Scientist: The target is the M15 family metallopeptidase from Sinorhizobium sp. BG8, possibly one domain of it: MSELRRGPWRHRAEHGGDGSSIAGLPPRPAFRPLLSLEEKQAIFGKFSFQSDPVPGNPENIRILGDWEQKNIVNVKIPLQGFLGKSGPLSMRFHRAAERQLTALWLEWESSGLLDRILTYDGAYVPRFQRKSKTKLSNHAFGTAFDINAAFNPLGAEPALMGQKGCIRELVSIANKHGFYWGGHFLVREDGMHFEVAKLL
The binder at the start is a 118-residue nanobody: QVQLVESGGGLVQPGGSLRLSCAASGFTFSDYIMNWYRQVPGQGLEWVTSIARDGFTRYADSVKGRFTVSRDNPKSTVSLQMNSLKPEDTGVYYCMAWGSGEPRIEHWGQGTQVTVSS

Backbone model:
Amino acid sequence: MSELRRGPWRHRAEHGGDGSSIAGLPPRPAFRPLLSLEEKQAIFGKFSFQSDPVPGNPENIRILGDWEQKNIVNVKIPLQGFLGKSGPLSMRFHRAAERQLTALWLEWESSGLLDRILTYDGAYVPRFQRKSKTKLSNHAFGTAFDINAAFNPLGAEPALMGQKGCIRELVSIANKHGFYWGGHFLVREDGMHFEVAKLL
Amino acid sequence: QVQLVESGGGLVQPGGSLRLSCAASGFTFSDYIMNWYRQVPGQGLEWVTSIARDGFTRYADSVKGRFTVSRDNPKSTVSLQMNSLKPEDTGVYYCMAWGSGEPRIEHWGQGTQVTVSS
């Protein structure tokens, strides 16, 4: 009895072999997500780390050396009144993507799309990916952020147009700024998630 | 230590009902989005339903109108009322806690078997 443990995710194909979308998903970008630890380290810097599980976060890691100090910055995106805050949206993010992160959120604002974002759910988190003791999350590189998490649960079809928390209209602008949307992941859809896949 | 323990599974005839429960400990339950997933034999794991911290719910199309998720934050429990059960609802049902906000932390239960068969 293998505890398969939430093994392979069920993939739902409604209309067959269209490689660009499933049932109204926005088109995939011409670039792909960064796949290997080696790829990510070549772009965002190498660091050593140790497993550092804590209550409530068994995938936690501790980053060794000075990589975090050198590479993670507090990006202050100047959005007026966003999510009920009087100050800027602040997130810890990799410095190499600071400008494209800011440009993305400002273009979402200028395009009138900020009201599709109901929650900001975090960005930089030093941790492993689920089911790995060796593979890091993109959040551990400071290159990913999550929005509308309660409306786009892990493994669920991303909220449809007309449903609360739908962010499908945000995706093409994210692709323009080098971000890959997790709703396009083939194995496990992650409709809350955006990650840097192309530096600009 | 974090624990999620599902209960209430069993054998039921088509058209019957079951109520699953998931008892949580070792974390601040009210800070988490609670989810039900199921593993169908011969098929992949699929999302069934989620309930946010404020009570907002979503359901997979295959269960909408038949299943109702609820949470009791003081008791650190999430429940799944399953009505009008069909053979295709057979599977192992998992409770999952997902931390919104800073970490993408997933805590999974051990699962409870639901079998719908005449």
């Amino acid at each position: 009895m293998s505890e398969l443990r939430r093994g392979p995710w069920r993939h739902r194909a409604e209309h067959g072999g269209d490689g660009s979308s499933i049932a109204g998903l926005p088109p995939r970008p011409a670039f792909r997500p960064l796949l290997s630890l080696e790829e990510k380290q070549a772009i965002f810097g190498k660091f050593s780390f140790q497993s550092d599980p804590v209550p409530g976060n068994p995938e936690n890691i501790r980053i060794l050396g000075d990589w975090e100090q050198k590479n993670i910055v507090n990006v202050k995106i100047p959005l007026q009144g966003f999510l009920g805050k009087s100050g800027p949206l602040s997130m810890r993010f990799h410095r190499a993507a600071e400008r494209q992160l800011t440009a993305l959120w400002l273009e979402w604002e200028s395009s009138g799309l900020l009201d599709r974002i109901l929650t900001y759910d975090g960005a930089y988190v030093p941790r492993f990916q689920r089911k790995s003791k060796t593979k890091l999350s993109n959040h551990a590189f400071g290159t990913a952020f999550d929005i509308n998490a309660a409306f786009n649960p892990l493994g669920a079809e991303p909220a449809l147009m007309g449903q609360k928390g739908c962010i499908r209209e945000l995706v093409s602008i994210a692709n323009k700024h080098g971000f890959y949307w997790g709703g396009h992941f083939l194995v496990r859809e992650d409709g809350m998630h955006f990650e840097v896949a192309k530096l600009l | 230590q974090v624990q999620l323990v599902e209960s209430g599974g069993g054998l039921v005839q088509p058209g019957g009902s079951l109520r699953l429960s998931c008892a949580a400990s070792g974390f601040t339950f009210s800070d988490y989005i609670m989810n039900w997933y199921r593993q169908v034999p011969g098929q992949g794991l699929e999302w069934v339903t989620s309930i946010a911290r404020d009570g907002f719910t979503r359901y997979a199309d295959s269960v909408k109108g038949r299943f109702t998720v609820s949470r009791d934050n003081p008791k650190s429990t999430v429940s799944l009322q399953m009505n009008s059960l069909k053979p295709e609802d057979t599977g192992v049902y998992y409770c999952m806690a997902w931390g919104s906000g800073e970490p993408r932390i997933e805590h999974w239960g051990q699962g409870t078997q639901v079998t719908v068969s005449s």
Where do they meet?

Colleague: Numbering simply runs along each chain as shown, not by an antibody scheme. The binder's framework covers target loop P8–R10: Y37, L45 and W108 rest against W9, while E46 forms a salt bridge with R10. CDR2 lies over the target's F151–E157 stretch, and CDR3 reaches G56, D121, R130, D146 and A149. All of this, outcomes included, comes from a structure prediction model; nobody has measured binding here.

Scientist: Trial 1 is R104Q, in CDR3. What does R104 do beforehand?

Colleague: It forms a salt bridge with target D146 and lies against H139, but it also sits near R127, a like charge. The substitution brings a predicted gain, so R104Q becomes the current lead. Q104 hydrogen-bonds to D146 and to the backbone of D121, and touches V125. Probably a neutral polar side chain keeps the link to D146 without crowding R127 with positive charge.

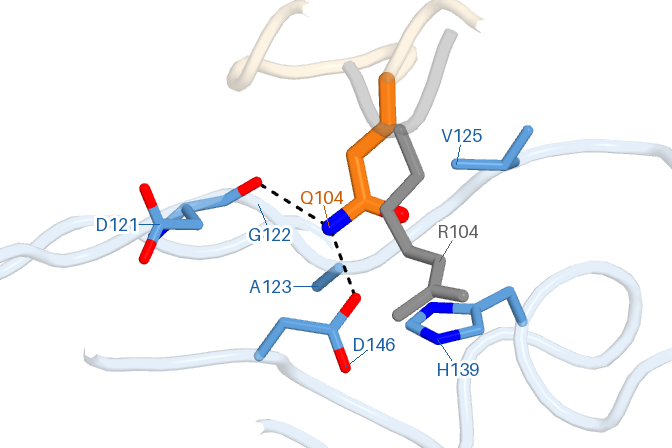
Close-up of R104Q with target residues D121, G122, A123, V125, H139 and D146; the old side chain is gray, the new one orange and the target blue. Here and below, any dashes link polar atoms that lie close in one sampled model; only those that persist from model to model count as bonds in the text.

Scientist: Trial 2 pairs R58L in CDR2 with Q104A in CDR3. What is at stake?

Colleague: R58 hydrogen-bonds to the backbone of target F151 and E157 and lies along F151; Q104 has the contacts just described. Predicted affinity is far lower, and the current lead stays. The model settles on no reliable placement, so new contacts can't be read. Both changes remove polar side chains, which may be the trouble, but the pair doesn't say which matters more.

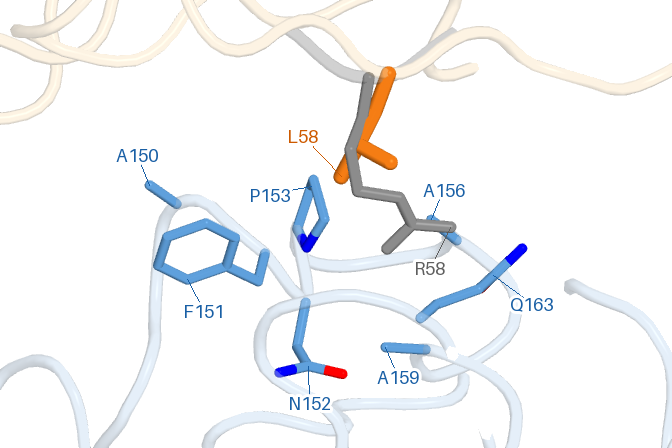
Close-up of R58L with target residues A150, F151, N152, P153, A156, A159 and Q163.

Scientist: Trial 3 is S100L + P103Y, both in CDR3. What do those two touch?

Colleague: S100 sits against target D121, and P103 against V125. The pair scores far below the current lead, which is kept. L100 only grazes D121 and A149, and Y103 makes light contact with N57, V125 and R130. Nearby, G101 loses its backbone pairing with D121 and E102 its hydrogen bond to Y120. Perhaps the bulkier side chains disturb the loop, though neither is tested alone.

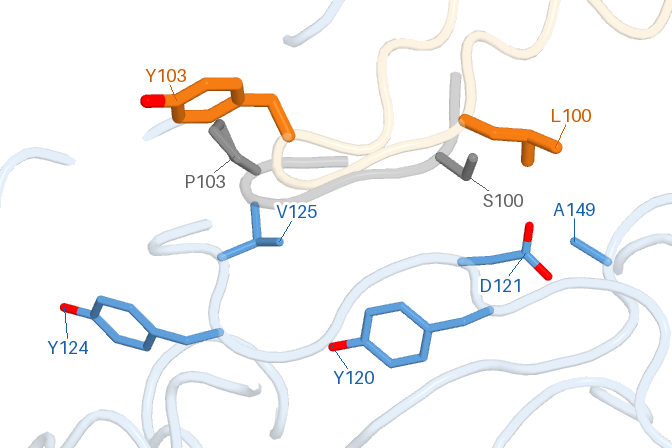
Close-up of S100L and P103Y with target residues Y120, D121, Y124, V125 and A149.

Scientist: And trial 4, S100K + E102V, also in CDR3?

Colleague: S100 still rests against D121. E102 hydrogen-bonds to target Y120 and to the backbone of A123, and touches G122. The calculation strongly disfavors the pair, so the current lead is unchanged. K100 finds no lasting partner, V102 merely brushes V125, and Q104 loses its hydrogen bond to D146. Valine can't replace glutamate's polar contacts, a likely part of the loss, but K100 may contribute too.

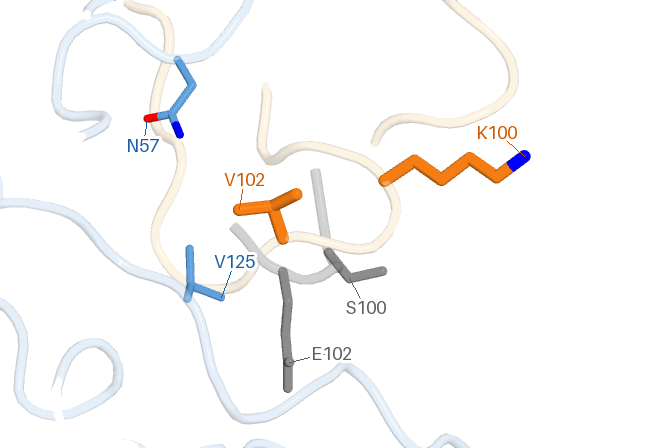
Close-up of S100K and E102V with target residues N57 and V125.

Scientist: Trial 5 is T57A + W98R. T57 is in CDR2 and W98 in CDR3; what are their roles?

Colleague: T57 has no steady contact with the target. W98 lies against target D121, A149 and M192. This pair ranks better, and both substitutions join the current lead. A57 still touches nothing, while R98 forms a salt bridge with D146 and keeps A149 and M192, despite sitting near the like-charged R130. Gaining an opposite charge for D146 is a plausible reason, though T57A isn't separated from it.

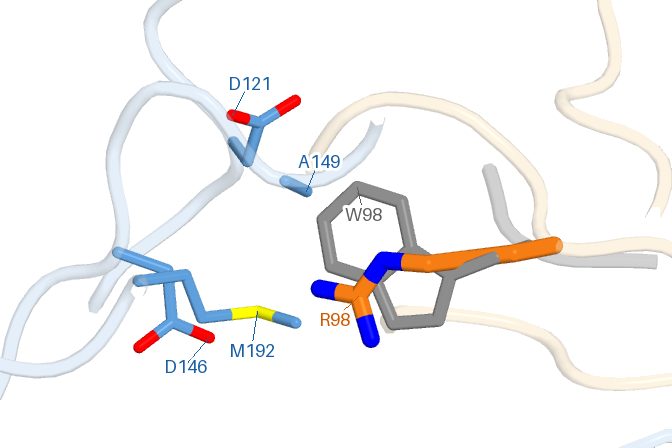
Close-up of W98R with target residues D121, D146, A149 and M192.

Scientist: Trial 6 is R53Y, in CDR2. Does R53 touch the target?

Colleague: Not steadily. Even so, there is a large predicted loss, and the current lead stands. Y53 doesn't reach the target either. Binder I33 loses touch with A149 and E102 with V125, but those small shifts don't explain a drop this size.

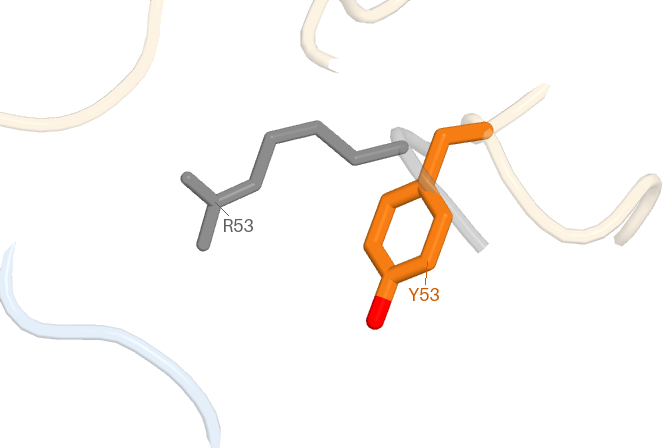
Close-up of R53Y, with no target residue close enough to be drawn.

Scientist: Trial 7 joins F56Y in CDR2 to E102K in CDR3. What do they start from?

Colleague: F56 lies against target F151 and K164. E102 hydrogen-bonds to Y120 and to the backbone of A123, and touches G122 and V125. The pair ranks far worse and isn't carried forward. The whole binder is placed differently: Y56 now meets L154, G155 and R188, and K102 just skims R28 and A30. Reversing the charge at 102 may undo its polar contacts, but this trial can't assign the blame.

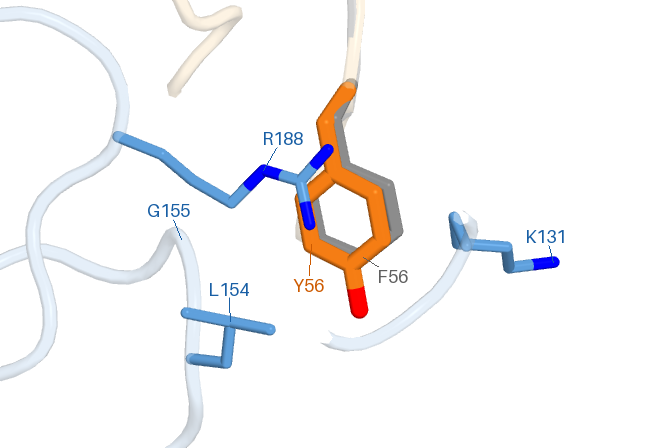
Close-up of F56Y with target residues K131, L154, G155 and R188.

Scientist: Trial 8 has F56Y again, now with D54G, also in CDR2. What does D54 contribute?

Colleague: A salt bridge with target K164, beside F56's contacts with F151 and K164. Predicted affinity is about level with the current lead, which therefore stays. G54 loses the salt bridge, yet Y56 keeps both of F56's contacts, as one aromatic ring replaces another. That makes F56Y a less likely culprit in trial 7, without proving it harmless alone.

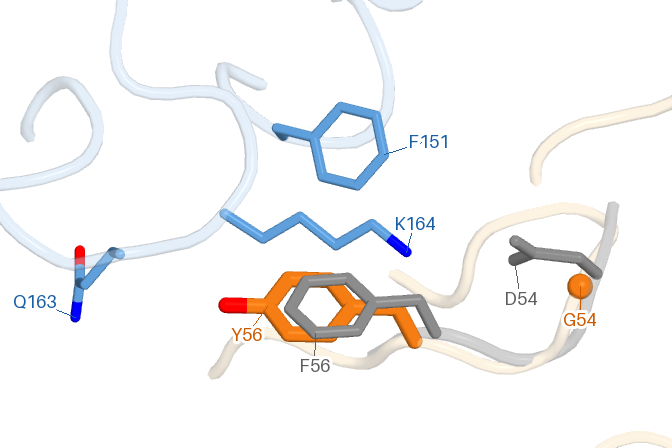
Close-up of D54G and F56Y with target residues F151, Q163 and K164.

Scientist: Trial 9 is R58K + G101Q, in CDR2 and CDR3. What is there before?

Colleague: R58 hydrogen-bonds to the backbone of target F151 and E157 and rests on F151 and A159. G101 lightly meets D121 and G122. The result is far below the current lead, so neither change is kept. K58 retains the hydrogen bonds but loses the resting contacts, and Q101 has no steady contact. Q104 also loses its bonds to R127 and R130. Lysine keeps the charge, so charge alone may not be enough at 58, but the bulkier Q101 could equally be to blame.

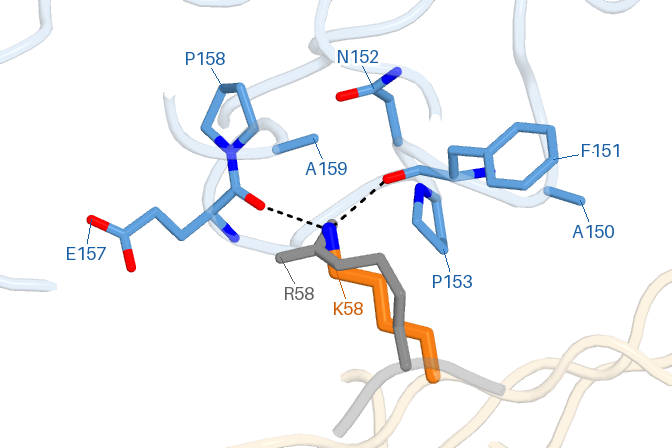
Close-up of R58K with target residues A150, F151, N152, P153, E157, P158 and A159.

Scientist: Trial 10 is I33A in CDR1 with P103S in CDR3. What do those residues touch?

Colleague: I33 lies against target A149 and A150; P103 has slight contact with N57, V125 and R130. The calculation favors the pair, and it enters the current lead. A33 keeps only A150, and S103 just grazes V125. Elsewhere, A52 gains F151 and E102 gains Y120, while R58 loses F151 and R98 loses A149. With contacts both won and lost, the reason isn't clear, nor is each substitution's share.

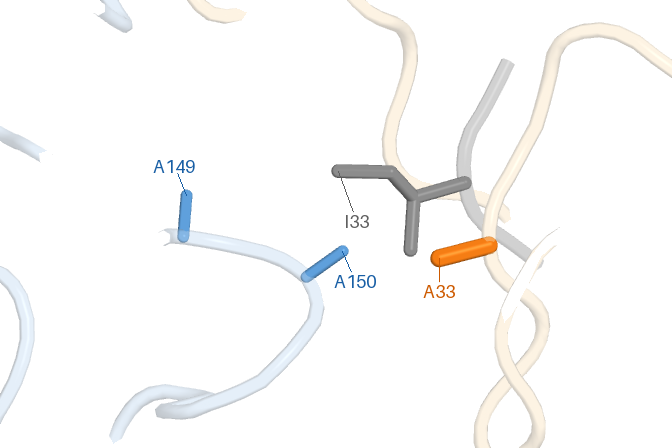
Close-up of I33A with target residues A149 and A150.

Scientist: Trial 11 is S50N, in CDR2. What is S50's part?

Colleague: Only a faint touch on target P153. The substitution makes no real difference to the ranking, so S50 remains. N50 does hydrogen-bond to the backbone of A150 and sits more firmly on P153, yet the extra contacts bring no predicted gain.

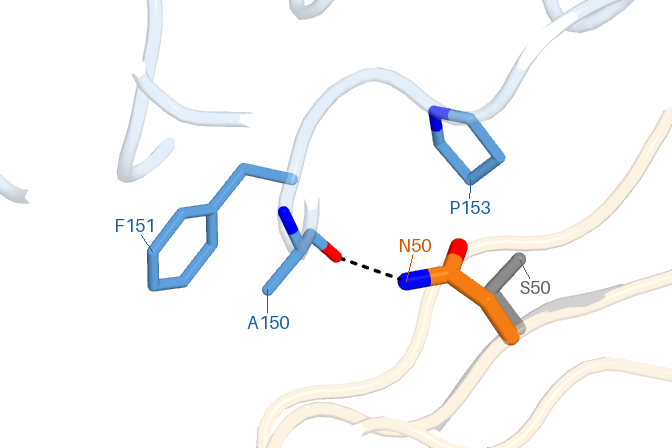
Close-up of S50N with target residues A150, F151 and P153.

Scientist: Trial 12 is Q104P, by itself. What does Q104 hold by now?

Colleague: Its side chain hydrogen-bonds to target R127, D146 and the backbone of D121; its own backbone bonds to R130, and it touches V125. Proline scores far below the current lead and is dropped. P104 rests on D121, G122 and V125, but every one of those hydrogen bonds is gone. Proline has no polar side chain to replace them, the likely cause.

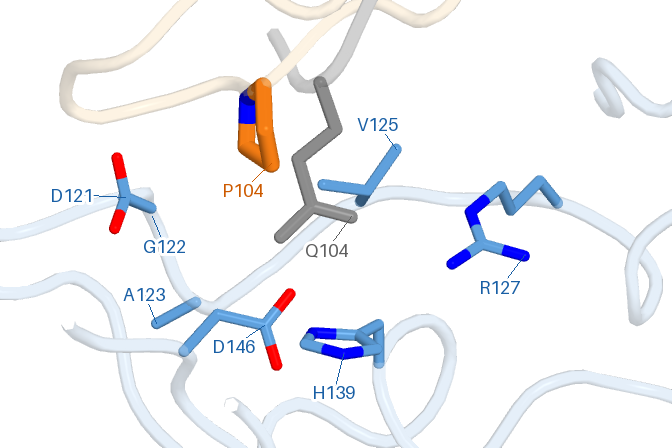
Close-up of Q104P with target residues D121, G122, A123, V125, R127, H139 and D146.

Scientist: Trial 13 is R58F + R98E, in CDR2 and CDR3. What would they replace?

Colleague: R58's hydrogen bonds to the backbone of target F151 and E157, and R98's salt bridge with D146. There is a large predicted loss, and the current lead holds. The model gives no dependable placement, so no new contacts can be described. E98 would put a negative charge where D146 already has one, a probable handicap, but R58F may matter as well.

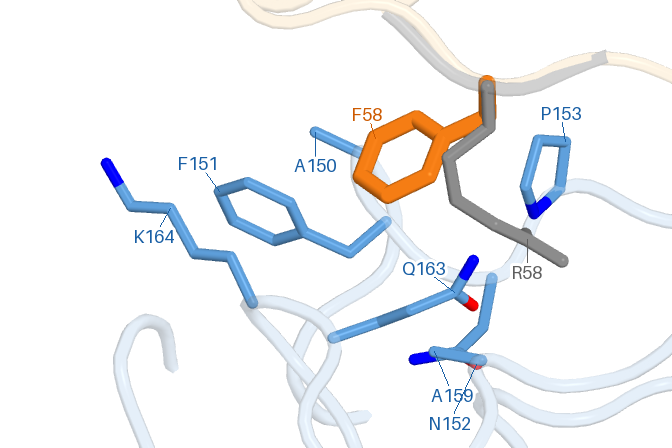
Close-up of R58F with target residues A150, F151, N152, P153, A159, Q163 and K164, the variant laid onto the earlier design's pose.

Scientist: Trial 14 is R98Q + I105E, both in CDR3. What does I105 touch?

Colleague: Target G56, while R98 holds D146. The pair ranks far worse and goes no further. Q98 only skims A149, and E105 has a weak touch on G56 and N57. Glutamine carries no charge to sustain the salt bridge, which may explain part of the loss; I105E could account for the rest.

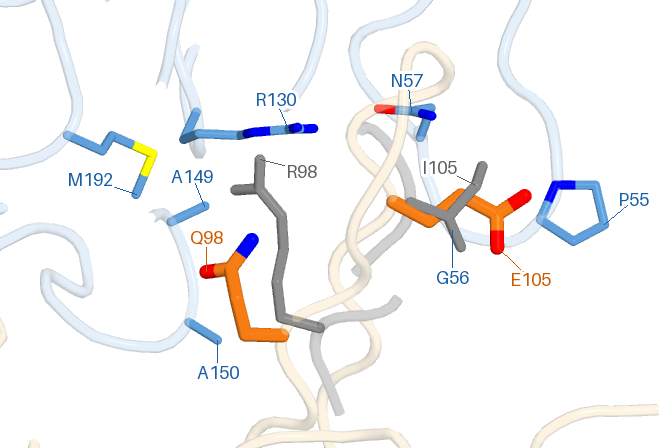
Close-up of R98Q and I105E with target residues P55, G56, N57, R130, A149, A150 and M192.

Scientist: Trial 15 is R98L alone. What does that isolate?

Colleague: The salt bridge with target D146, with R130 still nearby as a like charge. Predicted affinity is much lower, and the current lead is retained. L98 rests on A149 but can't pair with D146. Losing the charge seems the simplest explanation.

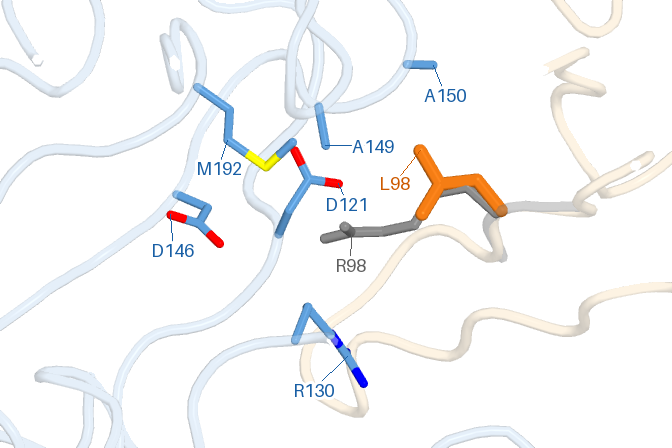
Close-up of R98L with target residues D121, R130, D146, A149, A150 and M192.

Scientist: So which design is best overall?

Colleague: The one from trial 10, carrying I33A + T57A + W98R + P103S + R104Q. It ranks far better than the start in the predictions, and its sequence is: QVQLVESGGGLVQPGGSLRLSCAASGFTFSDYAMNWYRQVPGQGLEWVTSIARDGFARYADSVKGRFTVSRDNPKSTVSLQMNSLKPEDTGVYYCMARGSGESQIEHWGQGTQVTVSS

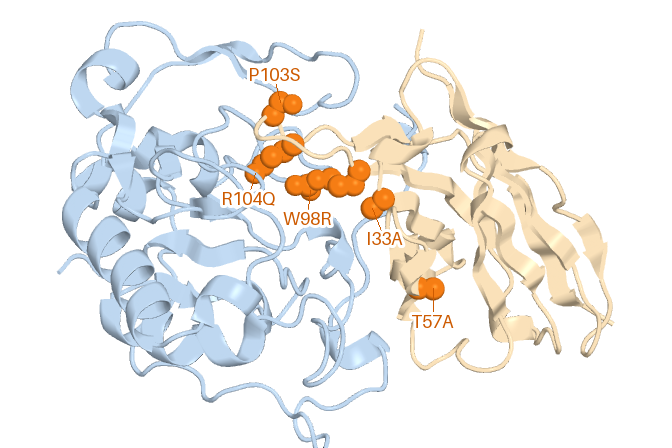
The whole final complex, with the target pale blue, the binder pale orange and the side chains that differ from the start as orange spheres.

Scientist: What does this target want from a binder?

Colleague: The predictions favor a positive charge at binder 98 to meet target D146; leucine alone there costs a lot. At 104 they favor a neutral polar side chain, glutamine over arginine, which can bond to D121, R127 and D146; proline is a poor choice. R58 is best kept, since leucine, lysine and phenylalanine all accompany large losses, though always beside another substitution. The same caution applies to E102, where valine and lysine fare badly in pairs, and to S100, where leucine and lysine do.

An aromatic at 56 suits F151 and K164, and tyrosine seems tolerated. Small residues at 33 and 103 are acceptable together. R53 is worth leaving alone, although its contacts don't say why. The framework contacts with W9 and R10, and E106's salt bridge with R130, persist in the final design but are never tested. Above all, avoid giving up charged or polar partners around D146 and D121 for greasy ones, and don't assume that an added contact, as with S50N, means tighter predicted binding.